The target is a bacterial 4-hydroxybenzoyl-CoA thioesterase: MSEPRPQPGRRADFLHFHAIPTRWMDNDVYGHVNNVVYYSWFDTAVNHYLVQQGALDIEHGEVIGLVIETQCNYFASVAFPDLIEVGVRVAHLGRSSVRYELGIFKAGEESAAARGHFVHVYVDRASRRPVALPEALRAALMPLTLLMPG

The starting binder is a nanobody: QVQLQESGGGLVQPGSSLRLSCAASGFTGSYEIMHWVRQAPGKGPEWVSSIMIEENITNYATSVKGRFSISRDNPSKTLYLQMNSLRPEDSAVYYCAAIDIDEDSDEDNPKYYRGQGTQVTVSS

Computed backbone of the complex, before any changes:
Amino acid sequence: MSEPRPQPGRRADFLHFHAIPTRWMDNDVYGHVNNVVYYSWFDTAVNHYLVQQGALDIEHGEVIGLVIETQCNYFASVAFPDLIEVGVRVAHLGRSSVRYELGIFKAGEESAAARGHFVHVYVDRASRRPVALPEALRAALMPLTLLMPG
Amino acid sequence: QVQLQESGGGLVQPGSSLRLSCAASGFTGSYEIMHWVRQAPGKGPEWVSSIMIEENITNYATSVKGRFSISRDNPSKTLYLQMNSLRPEDSAVYYCAAIDIDEDSDEDNPKYYRGQGTQVTVSS
């Protein structure tokens, strides 16, 4: 059976946003941001949040996140010099994995230009084997699971 | 029945301080984390701060870090948000929220609660 058509959703689906200016070089030859750049925005928004919360130490942390799955649907084009706001939500907190859901919004617009997700598996840096989410990481991610009623 | 009641909002000038309180009652289990969320008119909700109660781990949105402080008084079970150096962009209805995961509830469907909110208005 066919899956429901993906929908752009709204800003209210997210409680955390990270602003990213588009760059001159992001536009492709057709005058719009190349879709590969959208994945860089997802990574930036999630990891910037984790660093800001003290849940990720890039240089010395013993637990790192590896992307094992990513996907994006596109609803409207984006172009330099648009300002992008990336909405970040956590749809699922597993023992060693996290499913992030992301929305790409042009500043001032309520409907997403793109929606996507990626799944991190958190692993020991040295062994690369999955580990339970550290408590500091879990504490930083739990606010992003919040769904406000109504 | 779970009830959350916020208080302490008001009309203040930029640079002022306010302390919000959230009284919680009716929880039948333990709740792991409590939050402050705010919503300005015509905007979506924004997460502000959280505290993991047993671990006493606090987190803050970038927009308030360094100005706001979350705490909980364990004897009274009251959640607080100390808001310093208030700015006009902090104007919103502030809600406390909690997740109730008791031993008798379905852990696949935890219950999310929030109060009715308290208005904070920062203007000159």

The site centres on a target helix bearing E135, R138, A139, M142 and P143, followed by the nonpolar L146 and M148. The nanobody's CDR1 and CDR2 loops cover the helix, while its framework meets target L15, Y49, Q53 and M148.

Residues belong to the binder unless assigned to the target, and numbering is sequential rather than by an antibody scheme. None of these nanobodies has been made or assayed, so every structure and outcome is a prediction.

## H35E/N59S

What follows from pairing H35E in CDR1 with N59S in CDR2?

The variant ranks far worse than the start, which remains the baseline. H35 rests against target P143 and L146, and N59 hydrogen-bonds to target Q53. The variant cannot be placed reliably, so the cause is uncertain: a charge beside nonpolar residues or a shortened hydrogen-bonding side chain could each hurt.

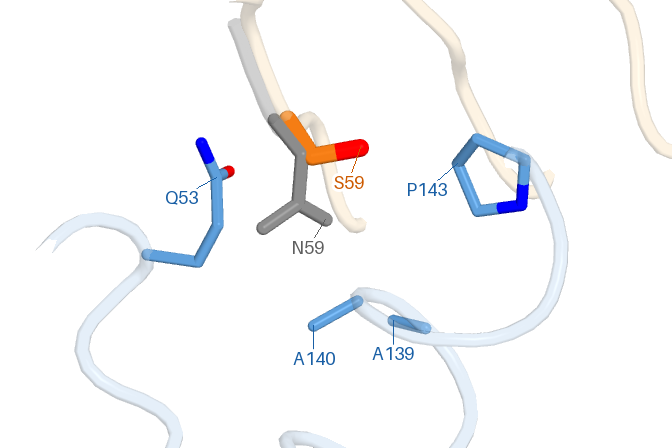
N59S overlaid on the baseline pose, with the old side chain gray, the new one orange, and target Q53, A139, A140 and P143 blue. The close-ups each come from a single predicted structure, whose polar contacts are dashed; the text goes by what most predictions agree on, which may be fewer bonds.

## S50V

How does S50V in CDR2 fare?

It brings a large predicted loss. Serine only grazes target A139 and P143, and the valine variant has no dependable pose. A branched side chain may fit poorly here.

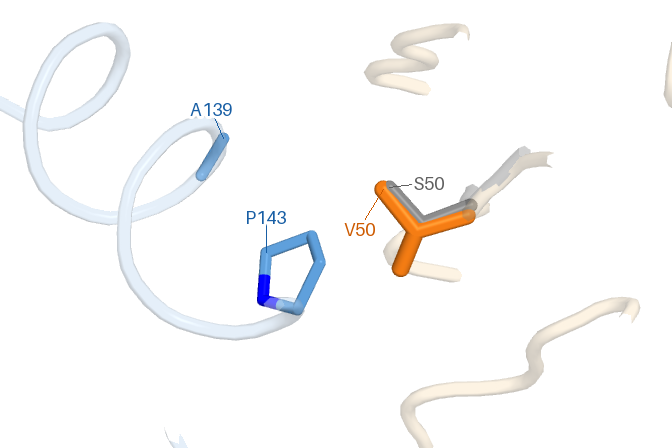
S50V overlaid on the baseline pose, near target A139 and P143.

## S50M/Y112H

What about S50M together with Y112H in CDR3?

Predicted affinity decreases. M50 reaches target M142 and P143, while H112 keeps tyrosine's contact with target L146 and adds L147 and P149. However, the salt bridge from E32 to target R138 disappears, as do framework hydrogen bonds to target Q52 and Q53. These losses may outweigh the added packing, though neither mutation is isolated.

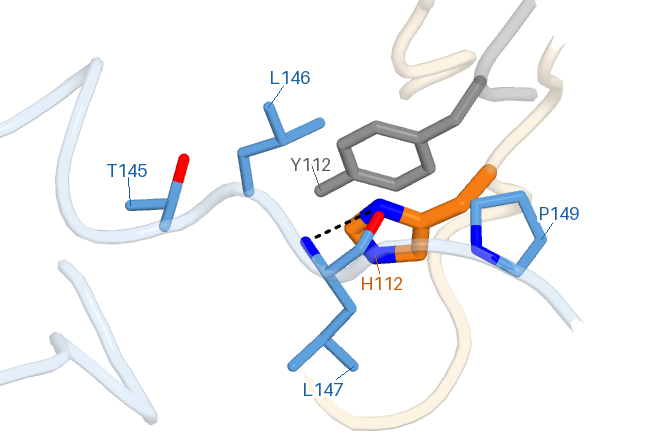
Y112H beside target T145, L146, L147 and P149.

## Y112N

What does Y112N do on its own?

It ranks better and becomes the baseline. Tyrosine's packing against target L146 gives way to a hydrogen bond with the target's L147 backbone, which plausibly suits a small amide. The nanobody shifts, and H35 gains a hydrogen bond to target T145 while W47 loses its backbone bond to target L15.

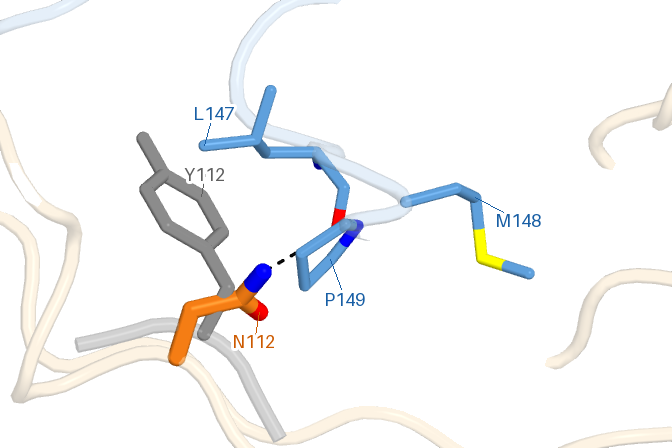
Y112N in the new pose, with target L147, M148 and P149.

## S105E/D108Y

How does CDR3 respond to S105E/D108Y?

The modelled interaction gets weaker. Neither original residue touches the target consistently, nor does E105. Y108 lies against target R99, but that contact does not explain the loss.

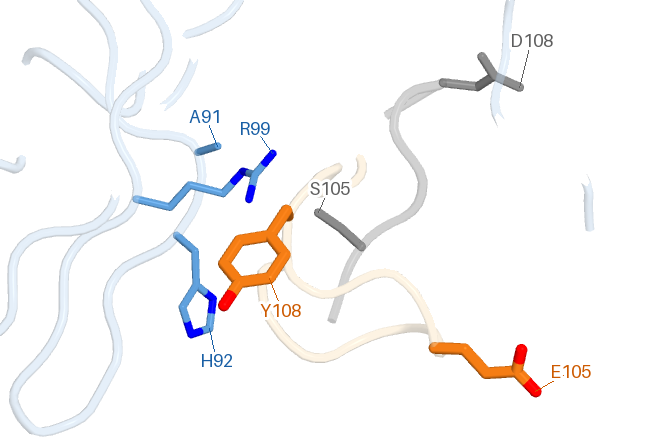
S105E/D108Y with target A91, H92 and R99.

## I99T

What is the effect of I99T in CDR3?

There is a predicted gain, and the mutation is kept. Isoleucine touches target T145, whereas threonine meets target M142. The pose moves, giving up H35's hydrogen bond but restoring the backbone bond between W47 and target L15. The smaller side chain may let the framework settle against the target.

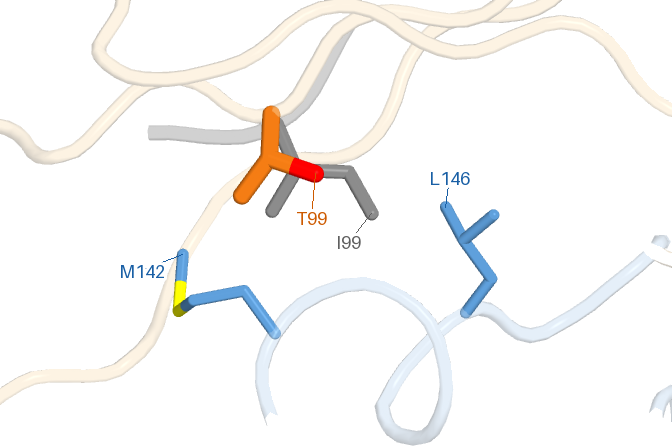
I99T with target M142 and L146.

## E32R/N59Y

Where does E32R/N59Y, spanning CDR1 and CDR2, rank?

It is far inferior by the score. R32 loses glutamate's salt bridge to target R138, perhaps through repulsion. Y59 abandons target Q53 for the helix, hydrogen-bonding to target E135, and the shifted pose breaks W47's backbone bond. Either mutation could be responsible.

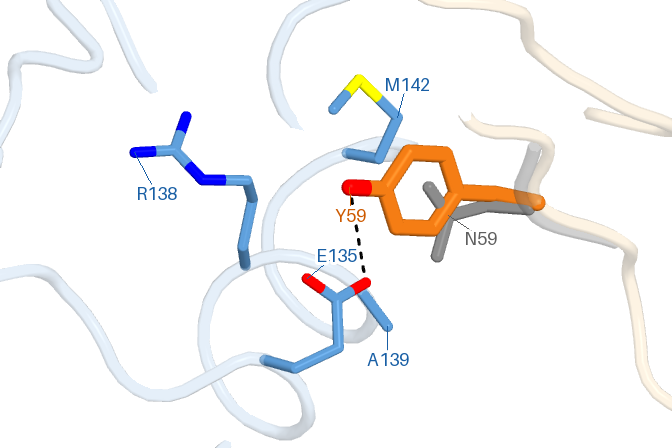
N59Y with target E135, R138, A139 and M142.

## P110V

What happens with P110V in CDR3?

Predicted affinity decreases. Proline has no stable contact, while valine touches target T145 and other CDR3 residues find partners. Yet V37, P45 and W47 lose interactions around target A12 and L15, suggesting that the loop gains at the framework's expense.

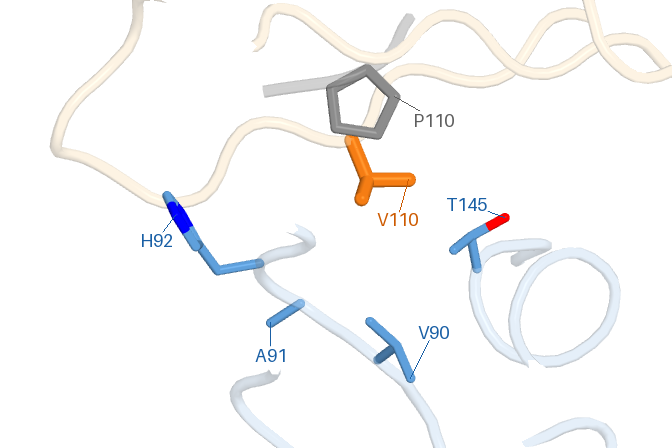
P110V near target H92 and T145.

## I57L

Does I57L in CDR2 alter the ranking?

The ranking hardly moves, so I57 stays. Leucine extends the contact from target E135 and A139 to R138 and M142. The accompanying shift costs some framework packing and E32's salt bridge, possibly cancelling any benefit.

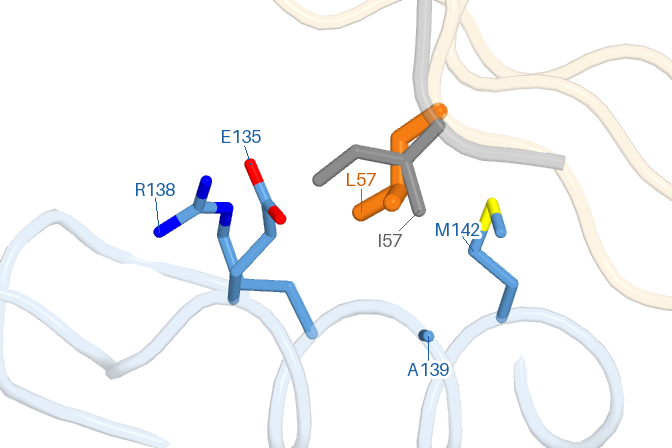
I57L with target E135, R138, A139 and M142.

## E55G

What comes of E55G in CDR2?

Predicted affinity is about the same, and the baseline stands. Glycine removes a negative charge near target E135, but E54 now approaches that residue, so the repulsion may simply be relocated.

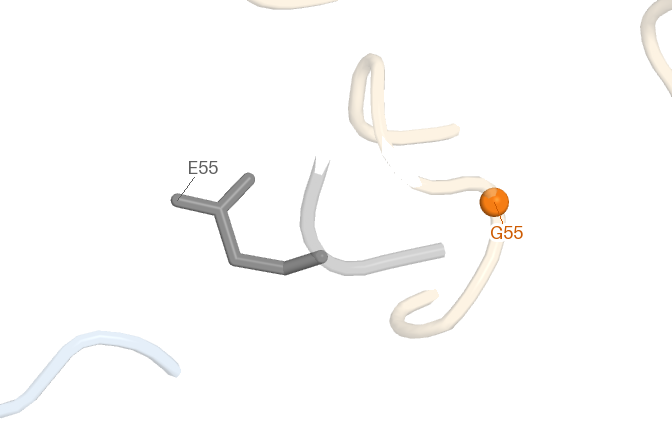
E55G, with no target residue near enough to draw.

## A97V

How does A97V, at the base of CDR3, compare?

It ranks level with the baseline and is not kept. Alanine brushes target L146, and valine packs against target M148. Meanwhile R114 loses target M148 and T99 loses target M142, which looks like an even trade.

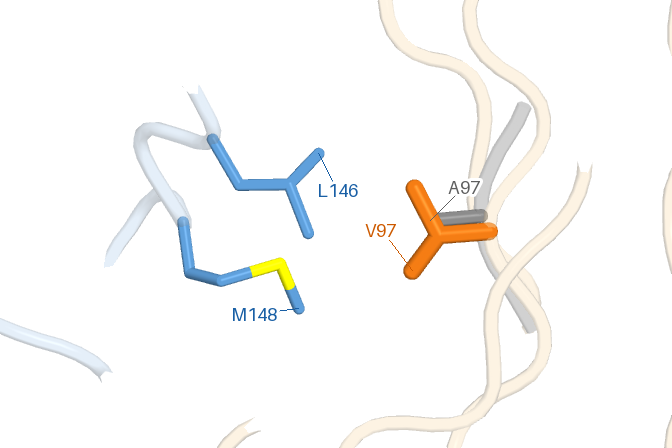
A97V with target L146 and M148.

## E32V/M52S

What results from E32V in CDR1 with M52S in CDR2?

The modelled interaction is essentially as strong as before, and neither is adopted. The salt bridge to target R138 and methionine's packing on target A139 both vanish. New contacts from Y31 to target R138 and N59 to target A140 may compensate.

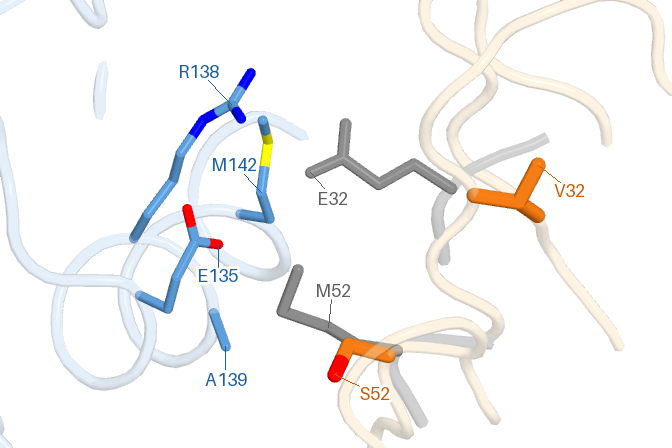
E32V/M52S with target E135, R138, A139 and M142.

## I33Y

How does I33Y in CDR1 perform?

It is superior by the score and joins the baseline. Both side chains lie against target M142, and E32's salt bridge is lost. An aromatic ring may fit methionine better, although the contacts alone do not establish why.

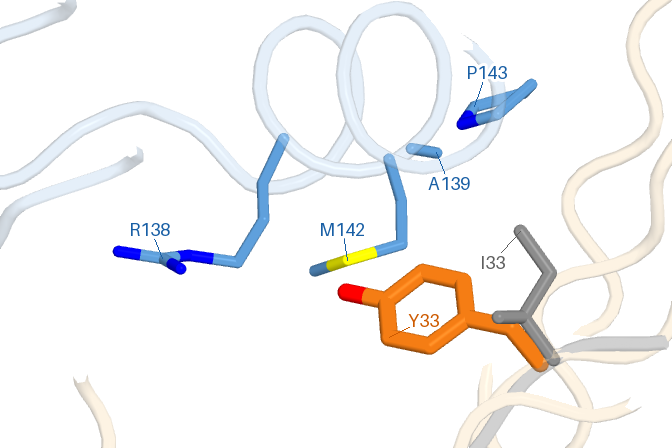
I33Y with target R138, A139, M142 and P143.

## D106E

Does D106E in CDR3 make a difference?

There is no clear predicted gain or loss, so D106 remains. The charge is conserved, and neither side chain holds a contact with the target.

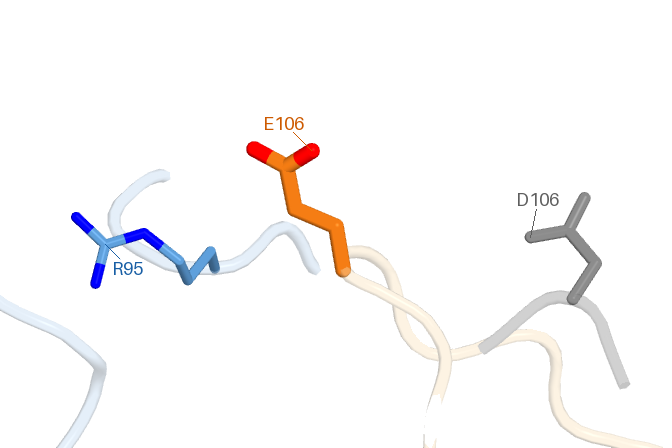
D106E near target R95.

## I101L

Where does I101L in CDR3 place?

It ranks about equally, leaving the baseline unchanged. Both isomers touch target M142, which apparently accepts either nonpolar shape.

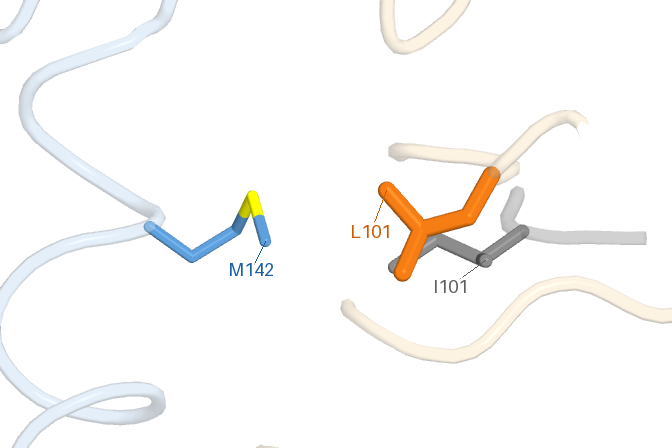
I101L beside target M142.

## K111T

What does K111T in CDR3 change?

Predicted affinity holds steady, and K111 is retained. Neither residue engages the target. Nearby E107 gains a hydrogen bond to target H92, without evident benefit.

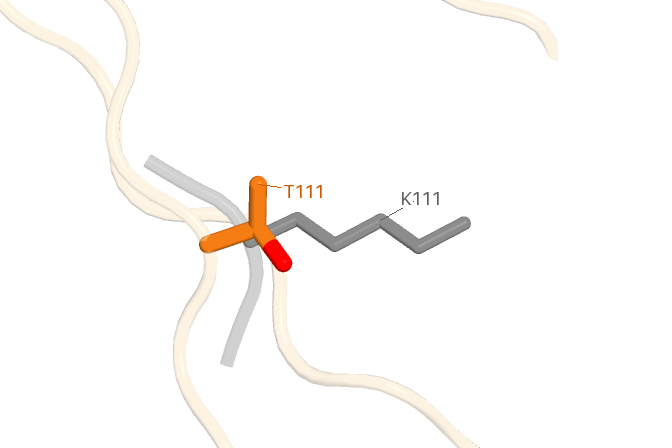
K111T, with no target residue near enough to draw.

## S105E/D108Y on the current baseline

How does S105E/D108Y fare with I99T and I33Y present?

The modelled interaction gets stronger, and both mutations are kept. In this baseline D108 touches target H92. Its replacement, Y108, packs against target L93, G94, R95, L133 and R138, hydrogen-bonds to target R95 and pairs backbones with target L93. Position 105, previously free, now bonds through its backbone to target R95, as does D106.

The same pair ranks worse on the earlier baseline, so the intervening mutations probably position CDR3 to reach this patch. Tyrosine makes the broader contacts, but no variant separates its contribution from that of E105.

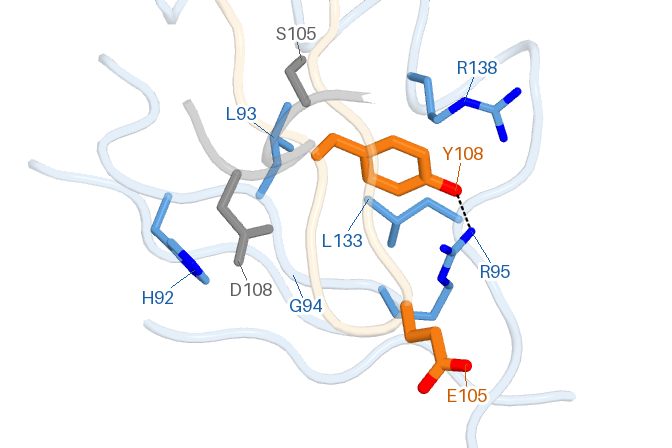
S105E/D108Y with target H92, L93, G94, R95, L133 and R138.

## What the predictions favor

The best design carries I33Y/I99T/S105E/D108Y/Y112N and ranks far better than the start: QVQLQESGGGLVQPGSSLRLSCAASGFTGSYEYMHWVRQAPGKGPEWVSSIMIEENITNYATSVKGRFSISRDNPSKTLYLQMNSLRPEDSAVYYCAATDIDEDEDEYNPKNYRGQGTQVTVSS

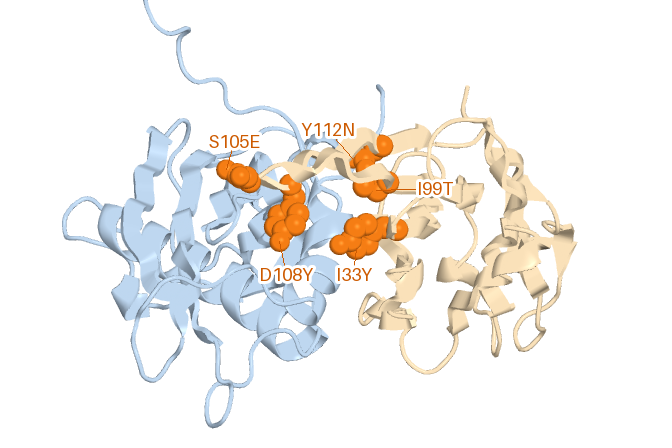
The final complex, with the target pale blue, the binder pale orange and the mutated side chains as orange spheres.

The predictions favor a nonpolar framework face, with V37, P45 and W47 covering target L15 and M148, beside hydrogen bonds from N59 and Y60 to target Q53. Around target M142 they favor an aromatic residue at 33, a small threonine at 99 and either isoleucine or leucine at 101. A short amide at 112 suits the target backbone. With these in place, Y108 together with E105 extends the interface onto the target's H92 to R95 segment.

The E32 salt bridge appears dispensable, and extra packing brings no predicted benefit when it displaces the framework. The predictions argue against valine at 50 or 110. They also suggest keeping H35 and N59, with less certainty, because those are only mutated alongside another position.